Interviewer: The target is the CUB domain of ovochymase-2: CSTNDGIEKGTAGEILLPTDYRKYYSNNEKCIWTIIVPKGKHILLTFNSFNVEWDYSCDLDYLVIYSALGRLIGKFCGDVRPRPLLIADASVTLKFISDFQEYKTGFSLFYQAV

The starting minibinder is: QLEFSSEVEEIFDTVEEAIEYAKEELEELEEGEAIEFAIKFDEDEVENEEEFIQEVAERIKEILEELGLEDVSFTAQFKDFNGQLLLDFYIERR

This is the structural model for those sequences.
Amino acid sequence: CSTNDGIEKGTAGEILLPTDYRKYYSNNEKCIWTIIVPKGKHILLTFNSFNVEWDYSCDLDYLVIYSALGRLIGKFCGDVRPRPLLIADASVTLKFISDFQEYKTGFSLFYQAV
Amino acid sequence: QLEFSSEVEEIFDTVEEAIEYAKEELEELEEGEAIEFAIKFDEDEVENEEEFIQEVAERIKEILEELGLEDVSFTAQFKDFNGQLLLDFYIERR
Repeated sequence: CSTNDGIEKGTAGEILLPTDYRKYYSNNEKCIWTIIVPKGKHILLTFNSFNVEWDYSCDLDYLVIYSALGRLIGKFCGDVRPRPLLIADASVTLKFISDFQEYKTGFSLFYQAV
Repeated sequence: QLEFSSEVEEIFDTVEEAIEYAKEELEELEEGEAIEFAIKFDEDEVENEEEFIQEVAERIKEILEELGLEDVSFTAQFKDFNGQLLLDFYIERR
């Protein structure tokens, strides 16, 4: 990802890390996705898989989700899939950061305009 | 999983109680204000979290439409808290 600042527009899609056929995400990753759905719709996020280096504060490797207003919605690491999350807004931003060591299989999530 | 919401104002036993609370609070919600509340469930009580969250969110959306509130956004998330399943709502007015 390190330079892949993607815009995800539409009514449904999948976001993957790693973004290619690799088994593990890279060290020093920085990935940003902005999901934009039609006005008047909500964004439903569901995770198919999630395995990111665990840390007590999720300060090493983590997925963080920000609202359109910049509020921190959630910050995730470890090997437990986040539960379904609904954002009643037209956009949301996801960011993935990994540090210089330790890597895992990453994550797969779907977004849906509902 | 890192828990970020520790300021839930009210935790309800039923969706209906939470919806009534939301109606009352949203009628008086001013610009720049927010409310946060949750509904608690036994671990096996919710069979399809994806469908359930959408159903409750739709009820919140209906309240917002009835009140004519256009500058309001919200987030809803299932969370594990103290061995219980919570559906947490954060509603804010711009």

Designer: Every structure and outcome here is computed, with nothing measured in a lab.

Interviewer: The first round is F4L/Y90D. Binder loop residue F4 rests on target L72, and strand residue Y90 on target R71. How would you describe the impact on binding?

Designer: Negligible, most likely, so the start remains the incumbent. L4 has no steady contact, while D90 forms a salt bridge with target R71. Gains and losses may cancel.

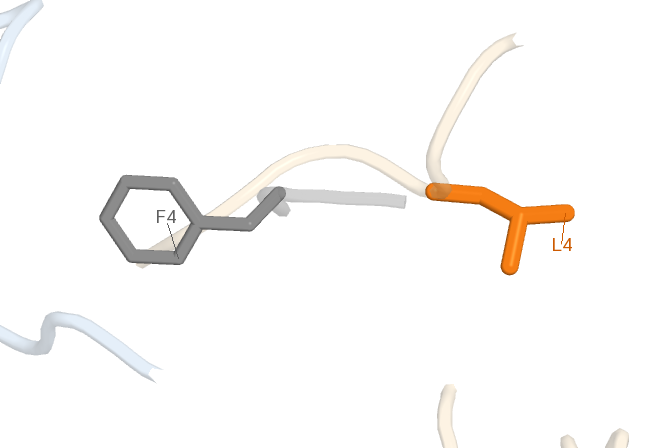
F4L, old binder overlaid on the new pose, with the old side chain gray and the new orange; target residues, otherwise blue, are too distant to appear. Each close-up shows one of several predicted models, with close polar atoms joined by dashes; the text follows the consensus of the predictions, so the two can differ.

Interviewer: On binder strand 3, S73 touches target D89, while F74 touches target H42, L86 and A88. What happens to affinity with S73T/F74D?

Designer: Predicted affinity falls sharply. T73 only grazes the target. D74 keeps a backbone hydrogen bond to A88 but loses H42 and L86. A charge probably suits this largely nonpolar patch poorly, though neither mutation is isolated.

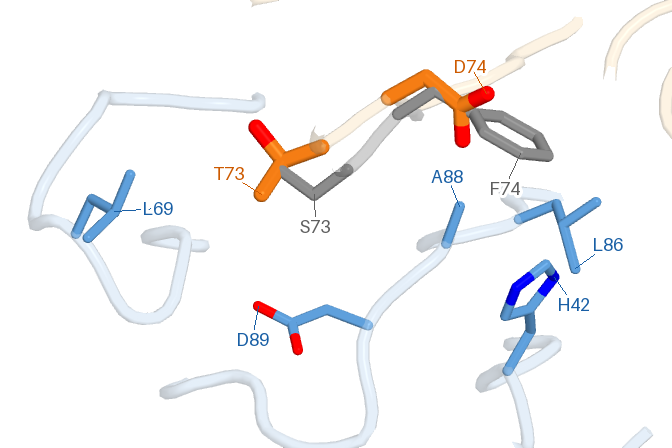
S73T/F74D with target H42, L69, L86, A88 and D89.

Interviewer: E50, on binder helix 2, lies against target T46 and P84, and S73 against target D89. Does E50R/S73D improve binding?

Designer: No, predicted binding stays about the same. R50 adds a hydrogen bond to target Q112, and D73 engages target S67 and R71. Binder D80 and E92 lose their salt bridges, perhaps offsetting that.

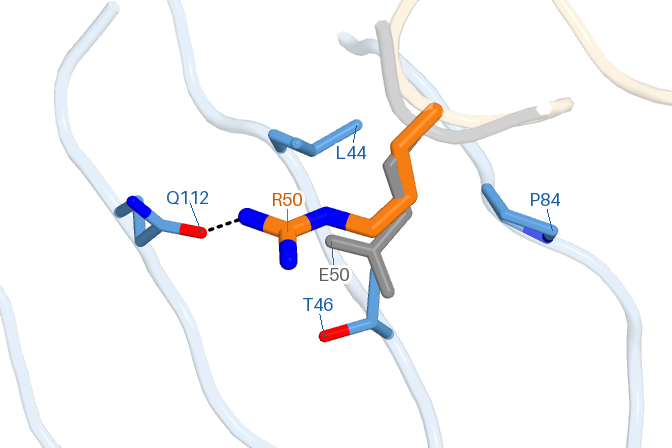
E50R with target L44, T46, P84 and Q112.

Interviewer: Binder F74 sits on the target's H42 patch, and K79, further along the strand, brushes target R83. What is the impact of F74Y/K79E?

Designer: Strongly negative, most likely. Y74 keeps target A88 but loses H42 and L86, E79 still only brushes R83, and helix 2 loses some packing. Either mutation, or their combination, could be responsible.

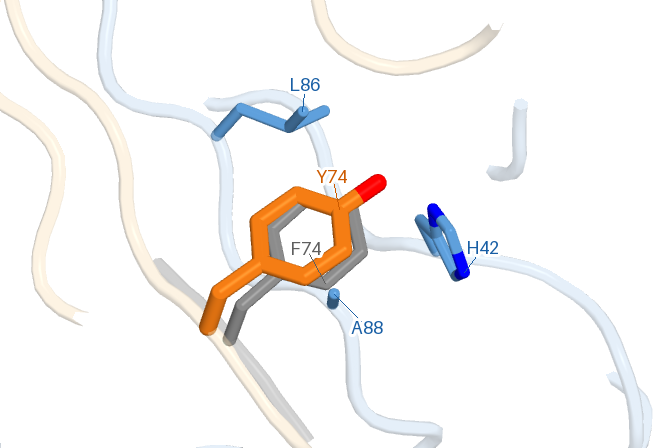
F74Y with target H42, L86 and A88.

Interviewer: Binder Q54, on helix 2, contacts target L44 and V114, and the binder's L85, on strand 4, contacts target R83. What does Q54S/L85F do to affinity?

Designer: It holds steady in the prediction. Both new residues make only glancing contact, suggesting that the original contacts are dispensable or that new ones from binder Q77 and F78 compensate.

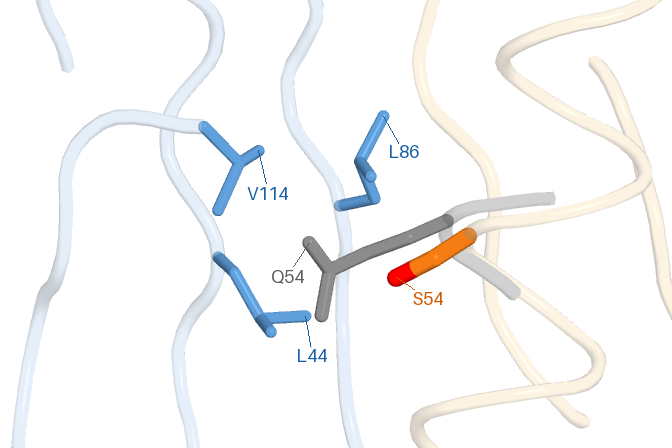
Q54S with target L44, L86 and V114.

Interviewer: Q54I/F74I changes the binder residues covering target L44 and V114, and H42, L86 and A88. Does it bind better?

Designer: No, it is predicted to bind worse. Of those partners, I54 retains only V114 and I74 only A88. Isoleucine may lack the ring's reach at 74, though both mutations could contribute.

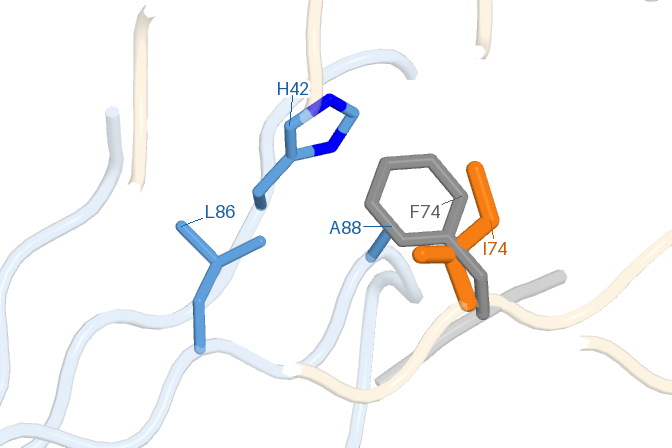
F74I with target H42, L86 and A88.

Interviewer: On binder helix 2, E49 pairs with target R83 and touches P84, while I53 leans on target L85 and L86. How would you describe the impact of E49R/I53V?

Designer: Very negative, most likely. The binder cannot be placed reliably, so there are no new contacts to read. Arginine might repel R83, and the shorter valine might leave a gap.

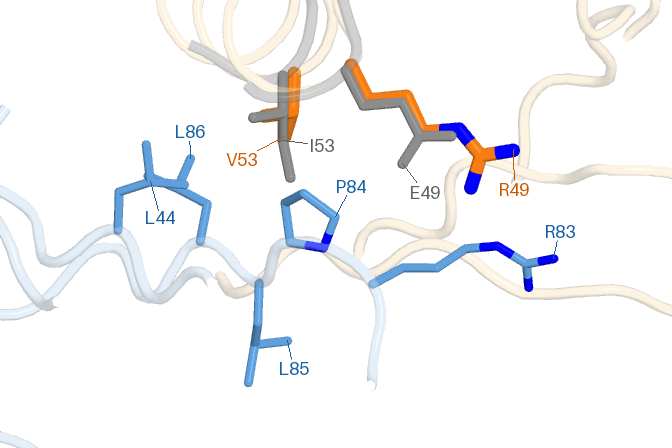
E49R/I53V with target L44, R83, P84, L85 and L86.

Interviewer: Binder Q54 touches target L44 and V114, and Q77, on strand 3, touches target L85. What happens to affinity with Q54S/Q77Y?

Designer: Modelled affinity drops steeply. S54 makes little contact, Y77 still meets target L85, and binder I53 loses it. Since Q54S is tolerated in another pairing, the bulky tyrosine is the likelier cause.

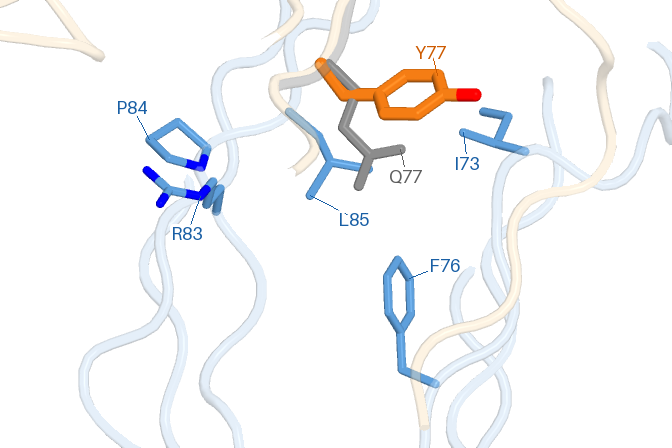
Q77Y with target I73, F76, R83, P84 and L85.

Interviewer: Binder loop residue L2 rests on target S57 and C58, and S73 on target D89. Does L2Q/S73A help?

Designer: Yes, predicted binding goes up, and this becomes the incumbent. Q2 has no stable contact, A73 still touches D89, and binder E92 loses its salt bridge to target R71. The contacts do not explain the gain.

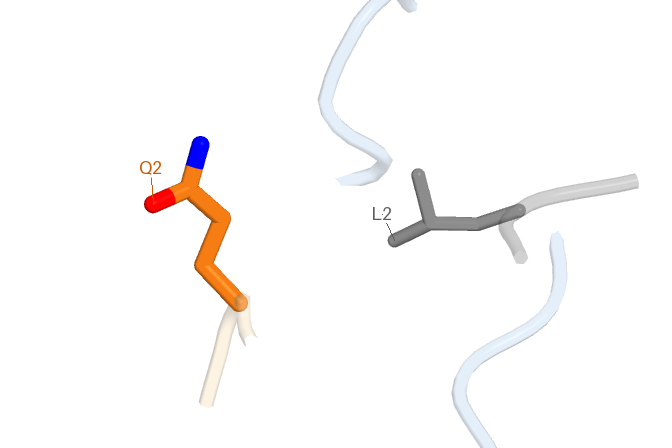
L2Q, old binder overlaid on the new pose, with no target residue near enough to draw.

Interviewer: Building on that comes E50R/A76Y. Binder E50 touches target T46 and P84, and A76, on strand 3, shares a backbone hydrogen bond with target L86. What is the impact?

Designer: Severely negative, most likely, with no trustworthy bound arrangement. E50R is tolerated in an earlier pairing, so I suspect tyrosine cannot fit where the binder and target strands meet.

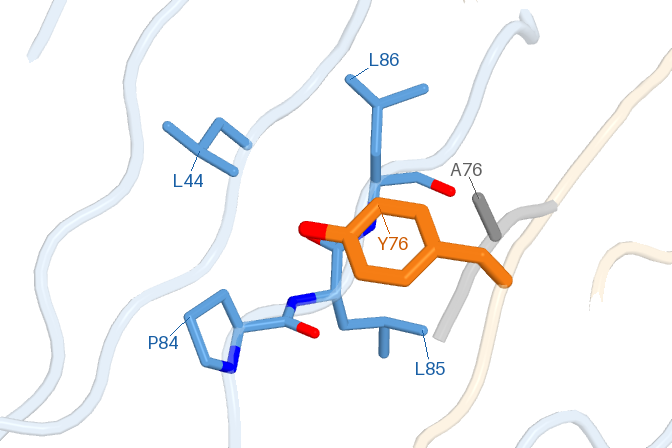
A76Y overlaid on the earlier design's pose, with target L44, P84, L85 and L86.

Interviewer: Binder D80, on strand 3, forms a salt bridge with target R83. Loop residue R94 forms one with target D89 and touches L69. How does affinity respond to D80N/R94K?

Designer: It is expected to fall. K94 keeps both contacts, whereas N80 offers R83 only a hydrogen bond. The lost charge pairing is a plausible cause, but is not isolated.

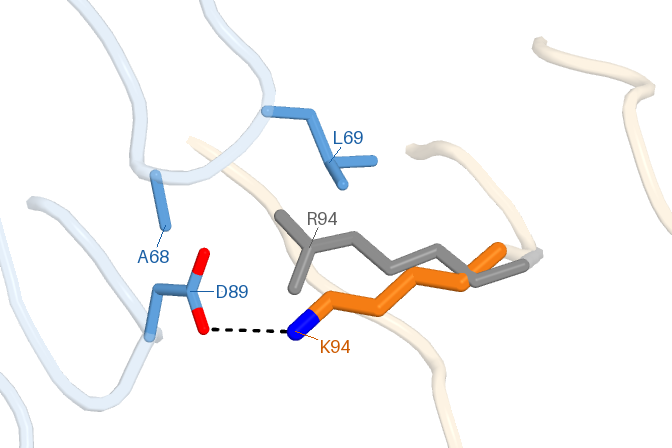
R94K with target A68, L69 and D89.

Interviewer: With binder E50 against target T46 and P84, and A73 against target D89, does E50M/A73N improve binding?

Designer: No, computed binding is worse. M50 keeps both partners, but N73 hardly reaches D89, and binder D80 and L85 let go of target R83. Those losses may add up.

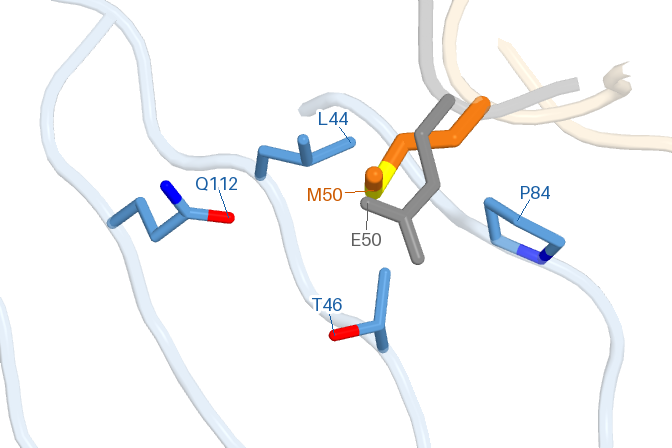
E50M with target L44, T46, P84 and Q112.

Interviewer: Binder K61, on helix 2, touches target H42 and hydrogen-bonds to the G40 backbone, while D80 pairs with target R83. How would you describe K61P/D80R?

Designer: Strongly negative, most likely. P61 makes no lasting contact, R80 puts a positive charge beside R83, and the helix's packing shifts. Both charge repulsion and proline's tendency to distort helices could contribute.

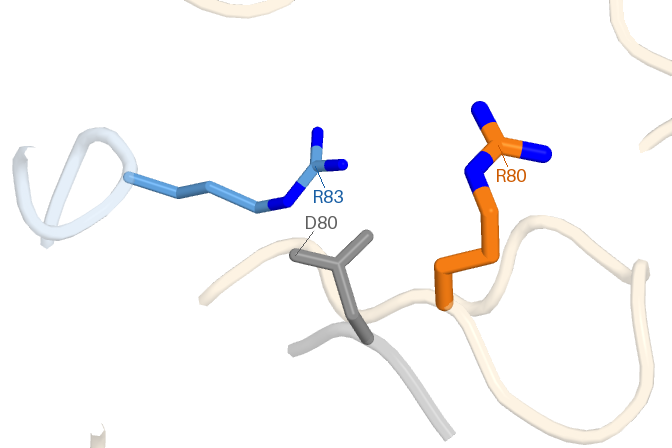
D80R with target R83.

Interviewer: Binder Q54 meets target L44 and V114, and F78, on strand 3, lies against target R83. What happens to affinity with Q54F/F78W?

Designer: Predicted affinity falls a long way. F54 keeps only V114, while W78 touches target R83 and P84. The larger rings may fit awkwardly, but the contacts do not account for so large a drop.

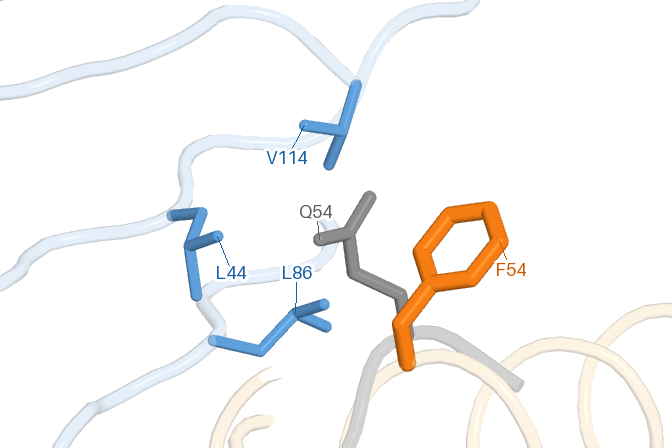
Q54F with target L44, L86 and V114.

Interviewer: Binder K61 contacts target G40 and H42. T75, on strand 3, hydrogen-bonds to target R71 and touches I73 and I87. Does K61T/T75L bind better?

Designer: No, modelled binding is about the same. T61 only skims H42, L75 keeps just I73, and binder D80 loses its salt bridge. Binder F78 gains target P84, which may partly compensate.

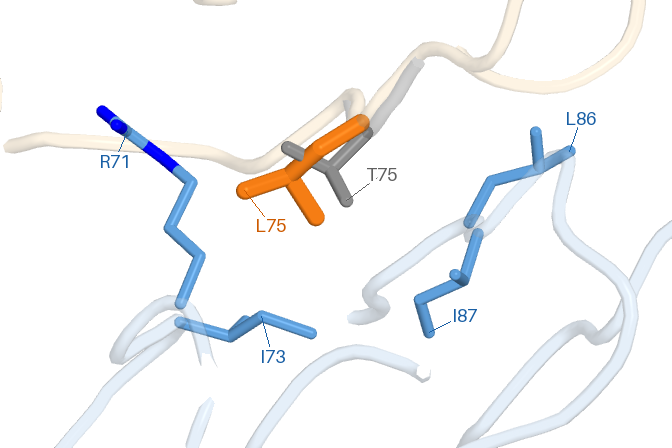
T75L with target R71, I73, L86 and I87.

Interviewer: Binder E49 lies against target R83 and P84, forming a salt bridge with the arginine, and F74 now touches target H42 and A88. What is the impact of E49I/F74Y?

Designer: Positive, most likely, and both mutations are kept. I49 preserves the packing without the charge, and Y74 adds a hydrogen bond to H42, although binder D80 loses its salt bridge. Nonpolar packing or the added hydroxyl could help. F74Y fares far worse alongside K79E, so the accompanying changes appear to matter.

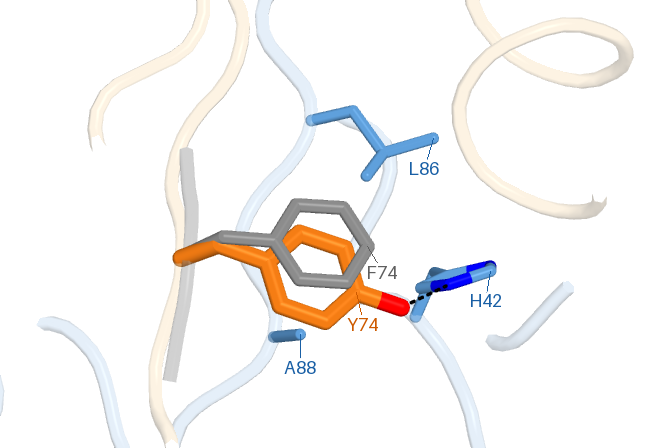
F74Y with target H42, L86 and A88.

Interviewer: Which design comes out best overall?

Designer: The predictions favor the one carrying L2Q/E49I/S73A/F74Y: QQEFSSEVEEIFDTVEEAIEYAKEELEELEEGEAIEFAIKFDEDEVENIEEFIQEVAERIKEILEELGLEDVAYTAQFKDFNGQLLLDFYIERR

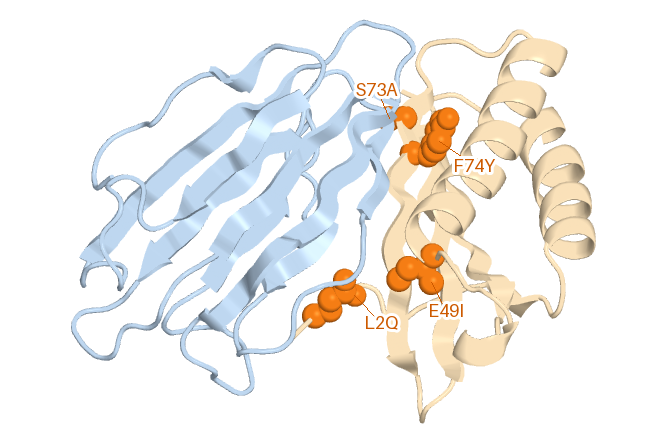
The whole final complex, target pale blue and binder pale orange, with side chains that differ from the start as orange spheres.

Interviewer: What does this target want from a binder?

Designer: The predictions favor a strand that pairs with the target's own, with backbone hydrogen bonds from binder 74 and 76 to target A88 and L86. They favor an aromatic ring at 74 reaching target H42, a small residue at 76, and alanine at 73, though aspartate is tolerated there in one pairing.

Beside that strand, binder I53 and A57 supply nonpolar packing on the target's P84 to L86 stretch. Binder I49 and F78 cover target R83 and P84, where a salt bridge appears optional. Binder 4, 50, 75 and 90 seem more forgiving.

The predictions argue against positive charge at binder 49 or 80, negative charge at 74, proline in helix 2, and bigger rings at 54, 76, 77 or 78. Because the mutations all come in pairs, each of these preferences remains an inference.